The binder covers a long helical surface of the flagellar protein FliJ from Evansella caseinilytica, where aromatic and aliphatic side chains lie among charged ones. The starting design, an 89-residue minibinder, lays its second and third helices along this surface. All structures and binding effects here are predicted by computation, not measured by experiment.

Target sequence: MKESANDIEVLTQQLREVAEEQAVNEKERKKLERLEEDVGEFYRKEARLFDDFLSTWQRDSRMRHFLVEQQRSCRREQALTWENIEERREMLQKERRQLQEKETEFFTKRRTLTEAGKPQ

Starting binder: MREERVRALREFLRELLESALSYLEEDGDDEDGRMIAEIVESRMERMEAIYAAARASSSPSEEIIERFERALEELEREVQEILREYRRA

Predicted complex (target, then binder):
Amino acid sequence: MKESANDIEVLTQQLREVAEEQAVNEKERKKLERLEEDVGEFYRKEARLFDDFLSTWQRDSRMRHFLVEQQRSCRREQALTWENIEERREMLQKERRQLQEKETEFFTKRRTLTEAGKPQ
Amino acid sequence: MREERVRALREFLRELLESALSYLEEDGDDEDGRMIAEIVESRMERMEAIYAAARASSSPSEEIIERFERALEELEREVQEILREYRRA
Repeated sequence: MKESANDIEVLTQQLREVAEEQAVNEKERKKLERLEEDVGEFYRKEARLFDDFLSTWQRDSRMRHFLVEQQRSCRREQALTWENIEERREMLQKERRQLQEKETEFFTKRRTLTEAGKPQ
Repeated sequence: MREERVRALREFLRELLESALSYLEEDGDDEDGRMIAEIVESRMERMEAIYAAARASSSPSEEIIERFERALEELEREVQEILREYRRA
């Protein structure tokens, strides 16, 4: 009786801690969505800049080749950034699933203990 | 001279970027802020390389200088918006 009530109190605290971690995870996922939007806009403006410069030096073969090299390098850097964002998104989604599993486990254990202690 | 103005804008933007990085480090590591600062720094370095190549090839026309000036002014606005977001956060 007293040991079951103590276990229920421990599980209640564990559920509170999971809820706090879930809130942090949700905040981080929303921050990442905003980061992805900001990075996307930044890169779209950069692509427009390259189009303008390529138009400007269209007839200068040396400058055109240099600009194409810079554009190629820029796209490699962008791909690394997108890969980093994707890896972080996957990690946050994995954490979200793990927290949901913990929540279900603790909730089920507490319900079972609560029901076992009820008088018939 | 317009070339001197382009140089001054580049120097101002580099100082602004260094200030943003220092601010982010002072409040602790912010991975998102670091990524954005690195992206901005990379664009700044690339613009400097493009301008240097243009100078080596031929003196830039007034139209080319104006395009560099507008691109730098746009980058300045983007960096200032980033700084405002991180100061509010």

Each design is made from the running best, initially this starting binder. Mutations always belong to the binder, and target residues are labelled as such.

## Design 1: Positions 32, 35 and 64

Asp32Ser shortens an acid paired with target Arg88, Met35Leu alters a side chain spanning target Leu35, Thr81, Asn84 and Ile85, and Ile64Lys replaces one against target Thr56 and Trp57. Predicted affinity after these mutations is about unchanged, and the starting binder stays. The salt bridge disappears, the new leucine reaches only target Ile85, and the lysine finds no steady partner. The contacts do not explain why these losses cost so little.

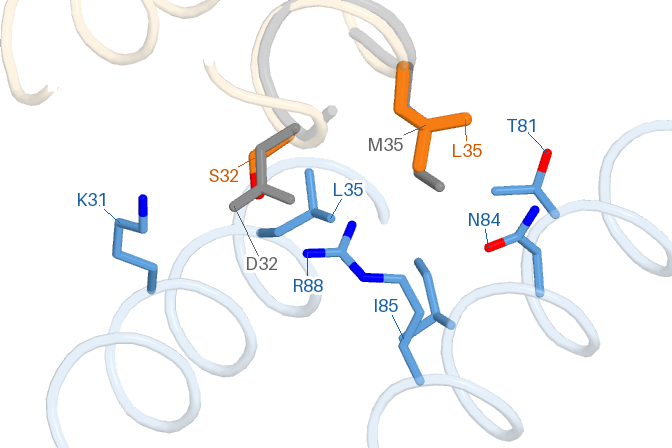
Met35Leu and Asp32Ser, with old side chains gray, new ones orange, and target residues including Leu35, Ile85 and Arg88 blue. In every panel, a dashed line is a polar contact in that particular model; the text follows the consensus of the predictions, so the two can differ.

## Design 2: Positions 43, 68 and 75

Arg43Lys changes a residue that hydrogen-bonds to the backbone of target Phe42, while Phe68Asn and Leu75Ala replace side chains resting on target Phe53 and Phe42, respectively. With these in place, modelled binding is weaker than for the running best. The lysine trades the backbone bond for a salt bridge to target Glu46, and both hydrophobic contacts largely vanish. Any of these losses could be responsible.

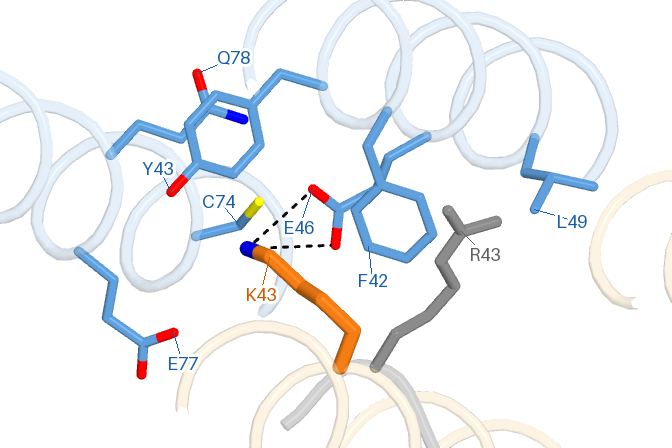
Arg43Lys with target Phe42, Tyr43 and Glu46.

## Design 3: Positions 53, 56 and 85

Ala53Glu and Ala56Arg add charges near target Arg62, the first at a site also touching target Met63 and Phe66. Glu85Arg reverses a negative charge beside target Asp38. Predicted affinity improves, and this becomes the running best. Binder Glu53 forms a salt bridge with target Arg62, and binder Arg85 with target Asp38, despite nearby target Arg34. Binder Ser57 and Tyr86 add hydrogen bonds to the same two partners. Charge matching probably helps, though no single mutation can be credited.

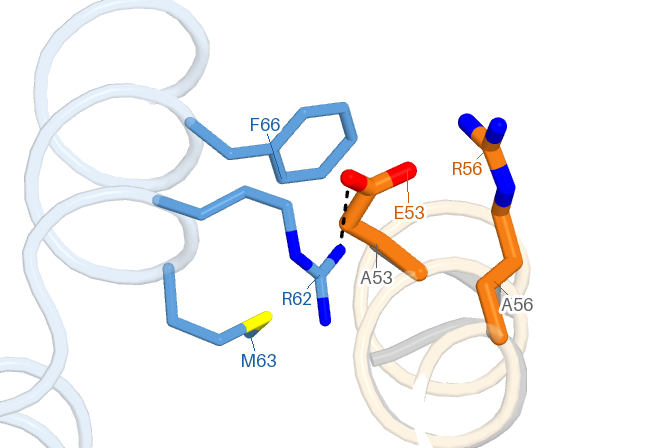
Ala53Glu and Ala56Arg with target Arg62, Met63 and Phe66.

## Design 4: Position 31

Glu31Arg reverses the charge of a residue that only grazes target Arg88. Expected affinity after this mutation is much the same, and it is not kept. Two positive charges now sit close together, perhaps tolerated because water screens them at the interface edge.

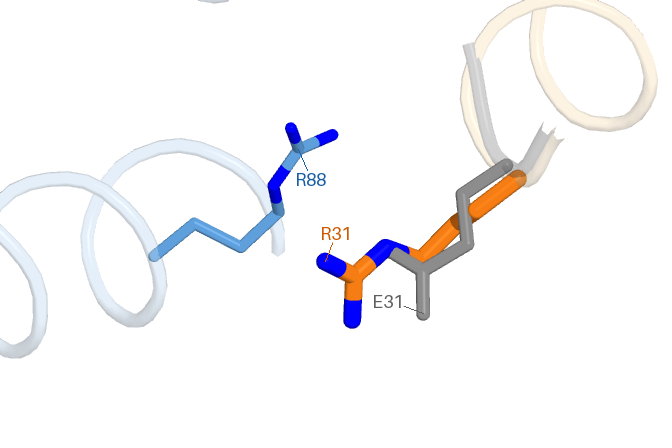
Glu31Arg beside target Arg88.

## Design 5: Position 78

Glu78Asp shortens an acid that lies against target Phe42 and pairs with target Lys45. With it in place, the target is predicted to be engaged about as well as by the running best, which stands. Aspartate preserves both interactions, suggesting that the extra length is dispensable.

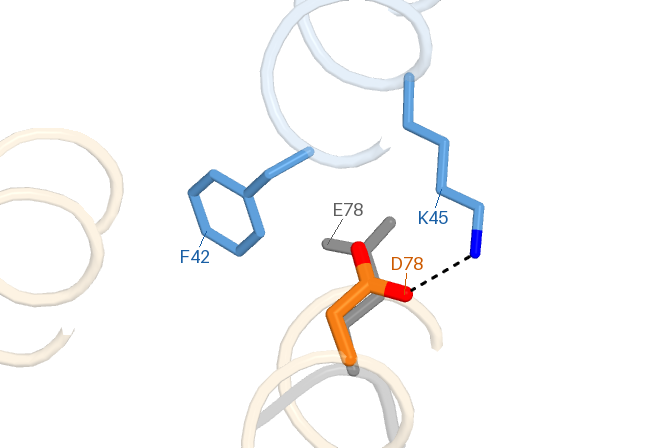
Glu78Asp with target Phe42 and Lys45.

## Design 6: Position 46

Arg46His replaces a side chain that bridges target Glu46 and Glu77 and touches target Phe50, Gln70 and Cys74. Computed affinity is maintained, and arginine stays. Histidine still meets target Cys74 and hydrogen-bonds to target Gln70 and Glu77, which may offset the lost salt bridges.

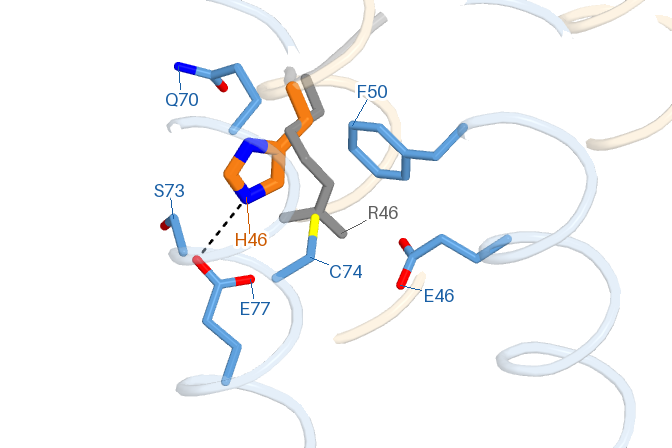
Arg46His among target Glu46, Gln70, Cys74 and Glu77.

## Design 7: Position 71

Ala71Ile enlarges a residue that scarcely reaches target Leu49. Predicted affinity afterward is essentially unchanged, so alanine remains. Isoleucine settles against target Leu49 and Phe53, but binder Arg67 and Phe68 lose packing against target Thr56 and Trp57, possibly cancelling the gain.

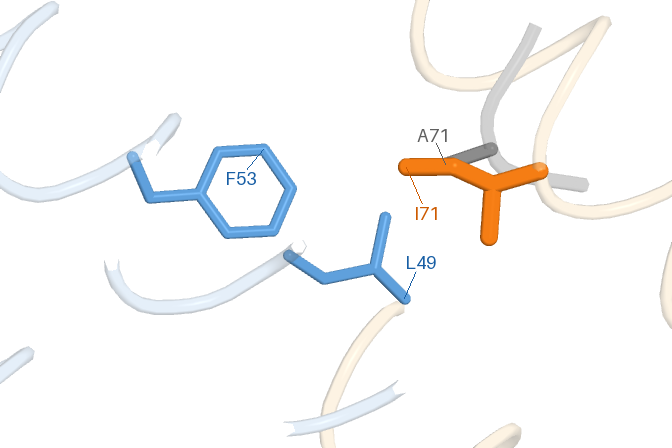
Ala71Ile with target Leu49 and Phe53.

## Design 8: Position 36

Ile36Val removes one carbon from a side chain resting on target Leu35. With valine in place, modelled binding roughly matches the running best, which is retained. Valine only brushes that leucine, so the original contact probably contributes little.

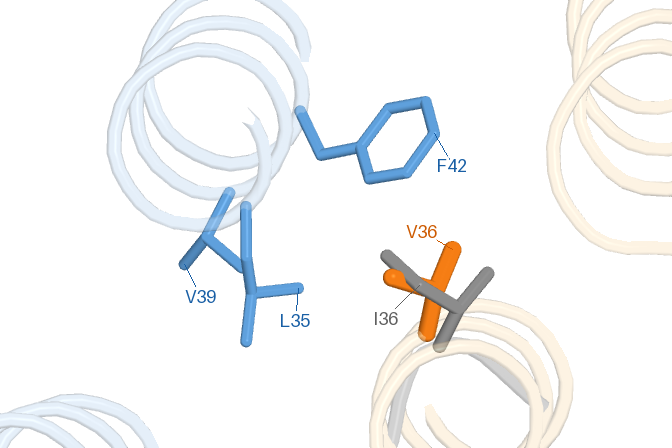
Ile36Val near target Leu35, Val39 and Phe42.

## Design 9: Positions 67, 68 and 86

Arg67Glu and Tyr86Gln replace hydrogen-bond partners of target Thr56 and Asp38, respectively, and Phe68Ala removes a ring lying against target Phe53 and Trp57. Predicted affinity worsens sharply, and the set is dropped. None of the new residues holds a steady contact, and the binder shifts, bringing its first helix onto the target. Together, the original residues probably anchor the third helix.

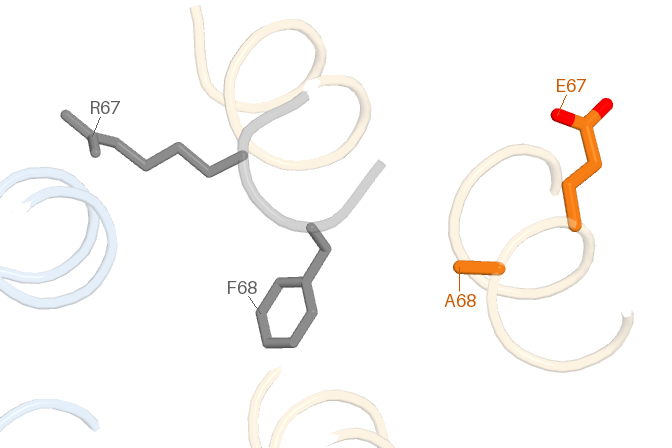
Arg67Glu and Phe68Ala, with the old binder overlaid on the new pose and no target residue near enough to draw.

## Design 10: Position 43

Arg43Tyr replaces the arginine that lies along target Phe42 and Glu46 and bonds to the former's backbone. With tyrosine in place, the target is predicted to be engaged less well than by the running best. The ring touches both residues and target Leu49, but the backbone bond is gone, and binder Met47, Arg67 and Phe68 lose some packing. Arginine's long, flexible hydrogen-bond donor seems to suit this site better than a bulky ring.

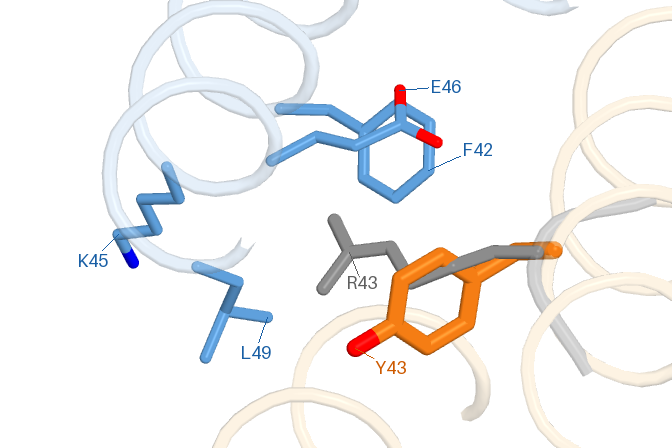
Arg43Tyr with target Phe42, Glu46 and Leu49.

## Design 11: Positions 35, 43 and 50

Met35Ala trims the side chain between target Leu35 and Ile85, Arg43Gln alters the backbone partner of target Phe42, and Ile50Tyr enlarges a residue against target Phe53 and Leu67. Expected affinity falls steeply, and the set is discarded. The binder cannot be placed reliably, so there are no new contacts to interpret. Lost packing, a missing hydrogen bond and crowding are all possible causes.

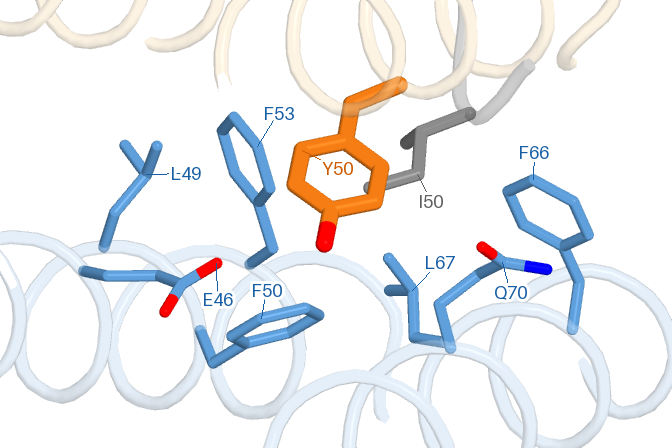
Ile50Tyr amid target Phe50, Phe53, Phe66 and Leu67.

## Design 12: Position 64

Ile64Lys, now alone, replaces a residue touching target Trp57. Predicted affinity after this mutation is improved, making it the running best. Lysine lies against both target Thr56 and Trp57, and binder Ala71 gains contact with target Phe53. Lysine's carbon chain may supply packing while its charge stays in water. It makes no steady contact in design 1, so the benefit probably depends on the surrounding sequence.

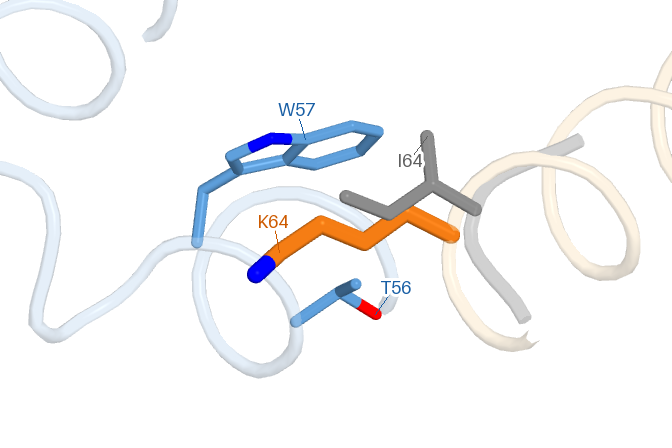
Ile64Lys with target Thr56 and Trp57.

## Design 13: Positions 35, 43 and 85

Met35Ile puts a branched residue where methionine spans target Leu35, Thr81, Asn84 and Ile85. Arg43Asn and Arg85Lys alter the partners of target Phe42 and Asp38. With these in place, computed binding is weaker than for the running best. Lysine keeps the salt bridge, but isoleucine misses target Thr81 and Asn84, and asparagine bonds to target Glu46 instead of the backbone. Shorter reach at those two sites is a plausible cause.

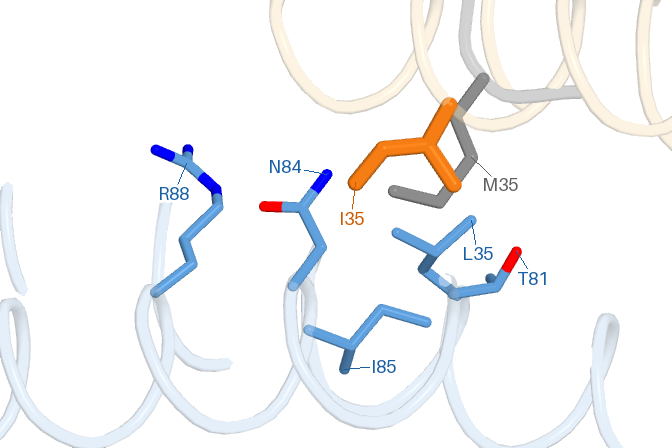
Met35Ile with target Leu35, Thr81, Asn84 and Ile85.

## Design 14: Position 42

Ser42Asp replaces a hydroxyl that hydrogen-bonds to target Glu77. Predicted affinity holds steady, and serine is retained. The bond gives way to two neighbouring negative charges, so the contacts do not account for this tolerance.

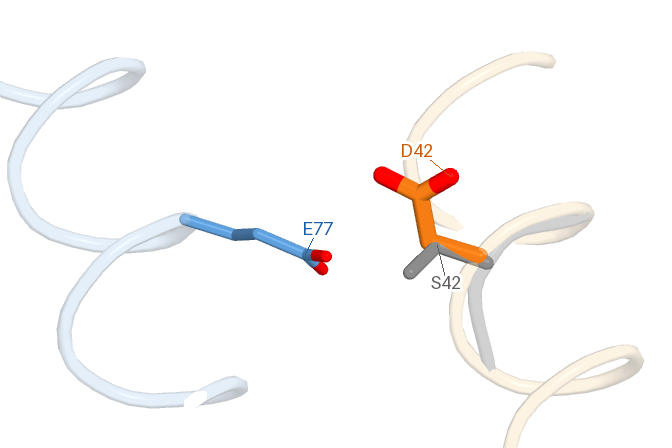
Ser42Asp beside target Glu77.

## Design 15: Positions 21, 71 and 86

Leu21Ala trims a residue with no stable target contact, Ala71Gly removes a methyl touching target Phe53, and Tyr86Gln removes a ring against target Leu35 and Asp38. Modelled affinity after these mutations is reduced, and none is kept. Glutamine still hydrogen-bonds to target Asp38, but the packing of both ring and methyl is lost. That may explain the decline, although the mutations could also loosen the binder's own fold.

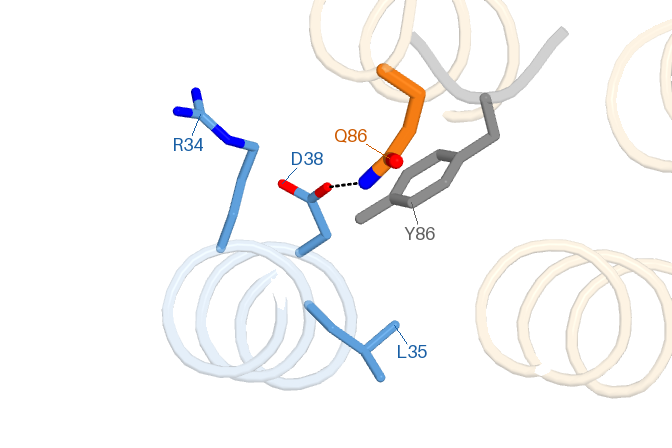
Tyr86Gln with target Arg34, Leu35 and Asp38.

## Design 16: Positions 32, 35 and 56

Asp32Ile removes the acid paired with target Arg88, Met35Ser shrinks the side chain reaching from target Leu35 to Ile85, and Arg56Trp removes a positive charge near target Arg62. With these in place, predicted binding is far weaker than for the running best. Isoleucine touches target Lys31 and Leu35 but cannot form the salt bridge, serine retains only target Leu35, and tryptophan makes a backbone hydrogen bond with target Arg62. The first two changes may release that end of the second helix, though neither is tested alone.

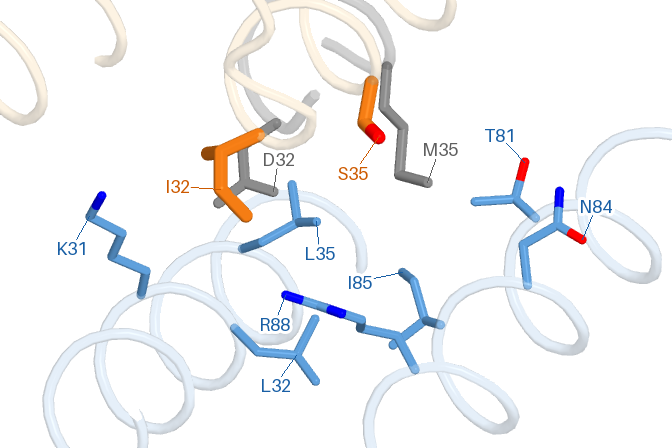
Met35Ser and Asp32Ile with target Lys31, Leu35, Ile85 and Arg88.

## Design 17: Positions 18, 31 and 43

Glu18Arg changes a residue without a steady target partner, Glu31Asp one that skims target Arg88, and Arg43Gln the one bonded to the backbone of target Phe42. Expected affinity worsens, and the running best stands. Glutamine still touches target Phe42 and Glu46 but lacks the backbone bond, and binder Arg46 loses its salt bridge to target Glu46. The result echoes Arg43Tyr, although the other mutations may contribute.

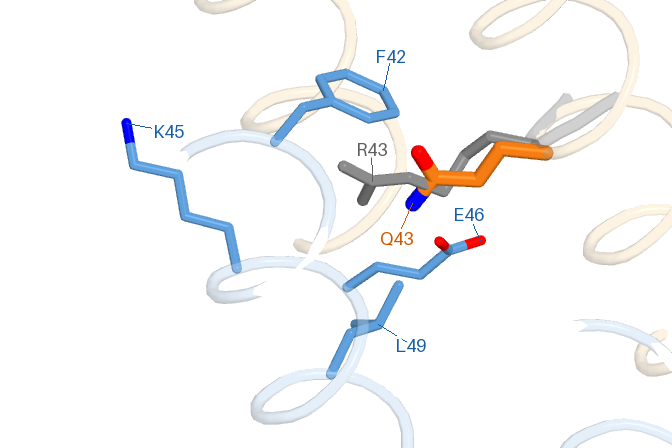
Arg43Gln with target Phe42, Lys45 and Glu46.

## What this target wants

The overall best is design 12, which carries Ala53Glu, Ala56Arg, Ile64Lys and Glu85Arg. It is predicted to bind far better than the start, with a confidently modelled interface.

Final binder: MREERVRALREFLRELLESALSYLEEDGDDEDGRMIAEIVESRMERMEAIYAEARRSSSPSEEKIERFERALEELEREVQEILRRYRRA

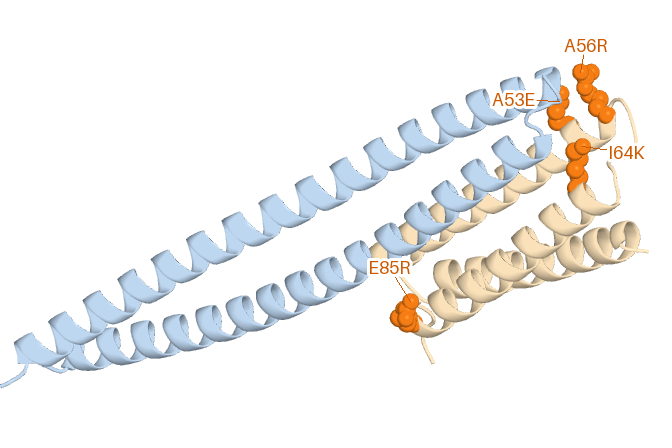
The final complex, with the target pale blue, the binder pale orange, and side chains that differ from the start as orange spheres.

On the binder's second helix, the predictions favor arginine at 43, bonded to the backbone of target Phe42, and a long, unbranched methionine at 35, with Ile39 and Ile50 covering hydrophobic surface. On its third helix, they favor aromatic rings at 68 and 86, against target Phe53 and Leu35 respectively, and lysine at 64, along target Thr56 and Trp57. They also favor complementary charges at the ends: an acid at binder 53 for target Arg62 and a base at binder 85 for target Asp38. Among these preferences, only those at 43 and 64 are supported by single mutations.

Binder positions 31, 36, 42, 46, 71 and 78 each tolerate the substitution tried alone, without a predicted gain. The models argue against replacing binder Arg43, cutting binder Met35 down to a small residue, or stripping several contacts from the third helix at once.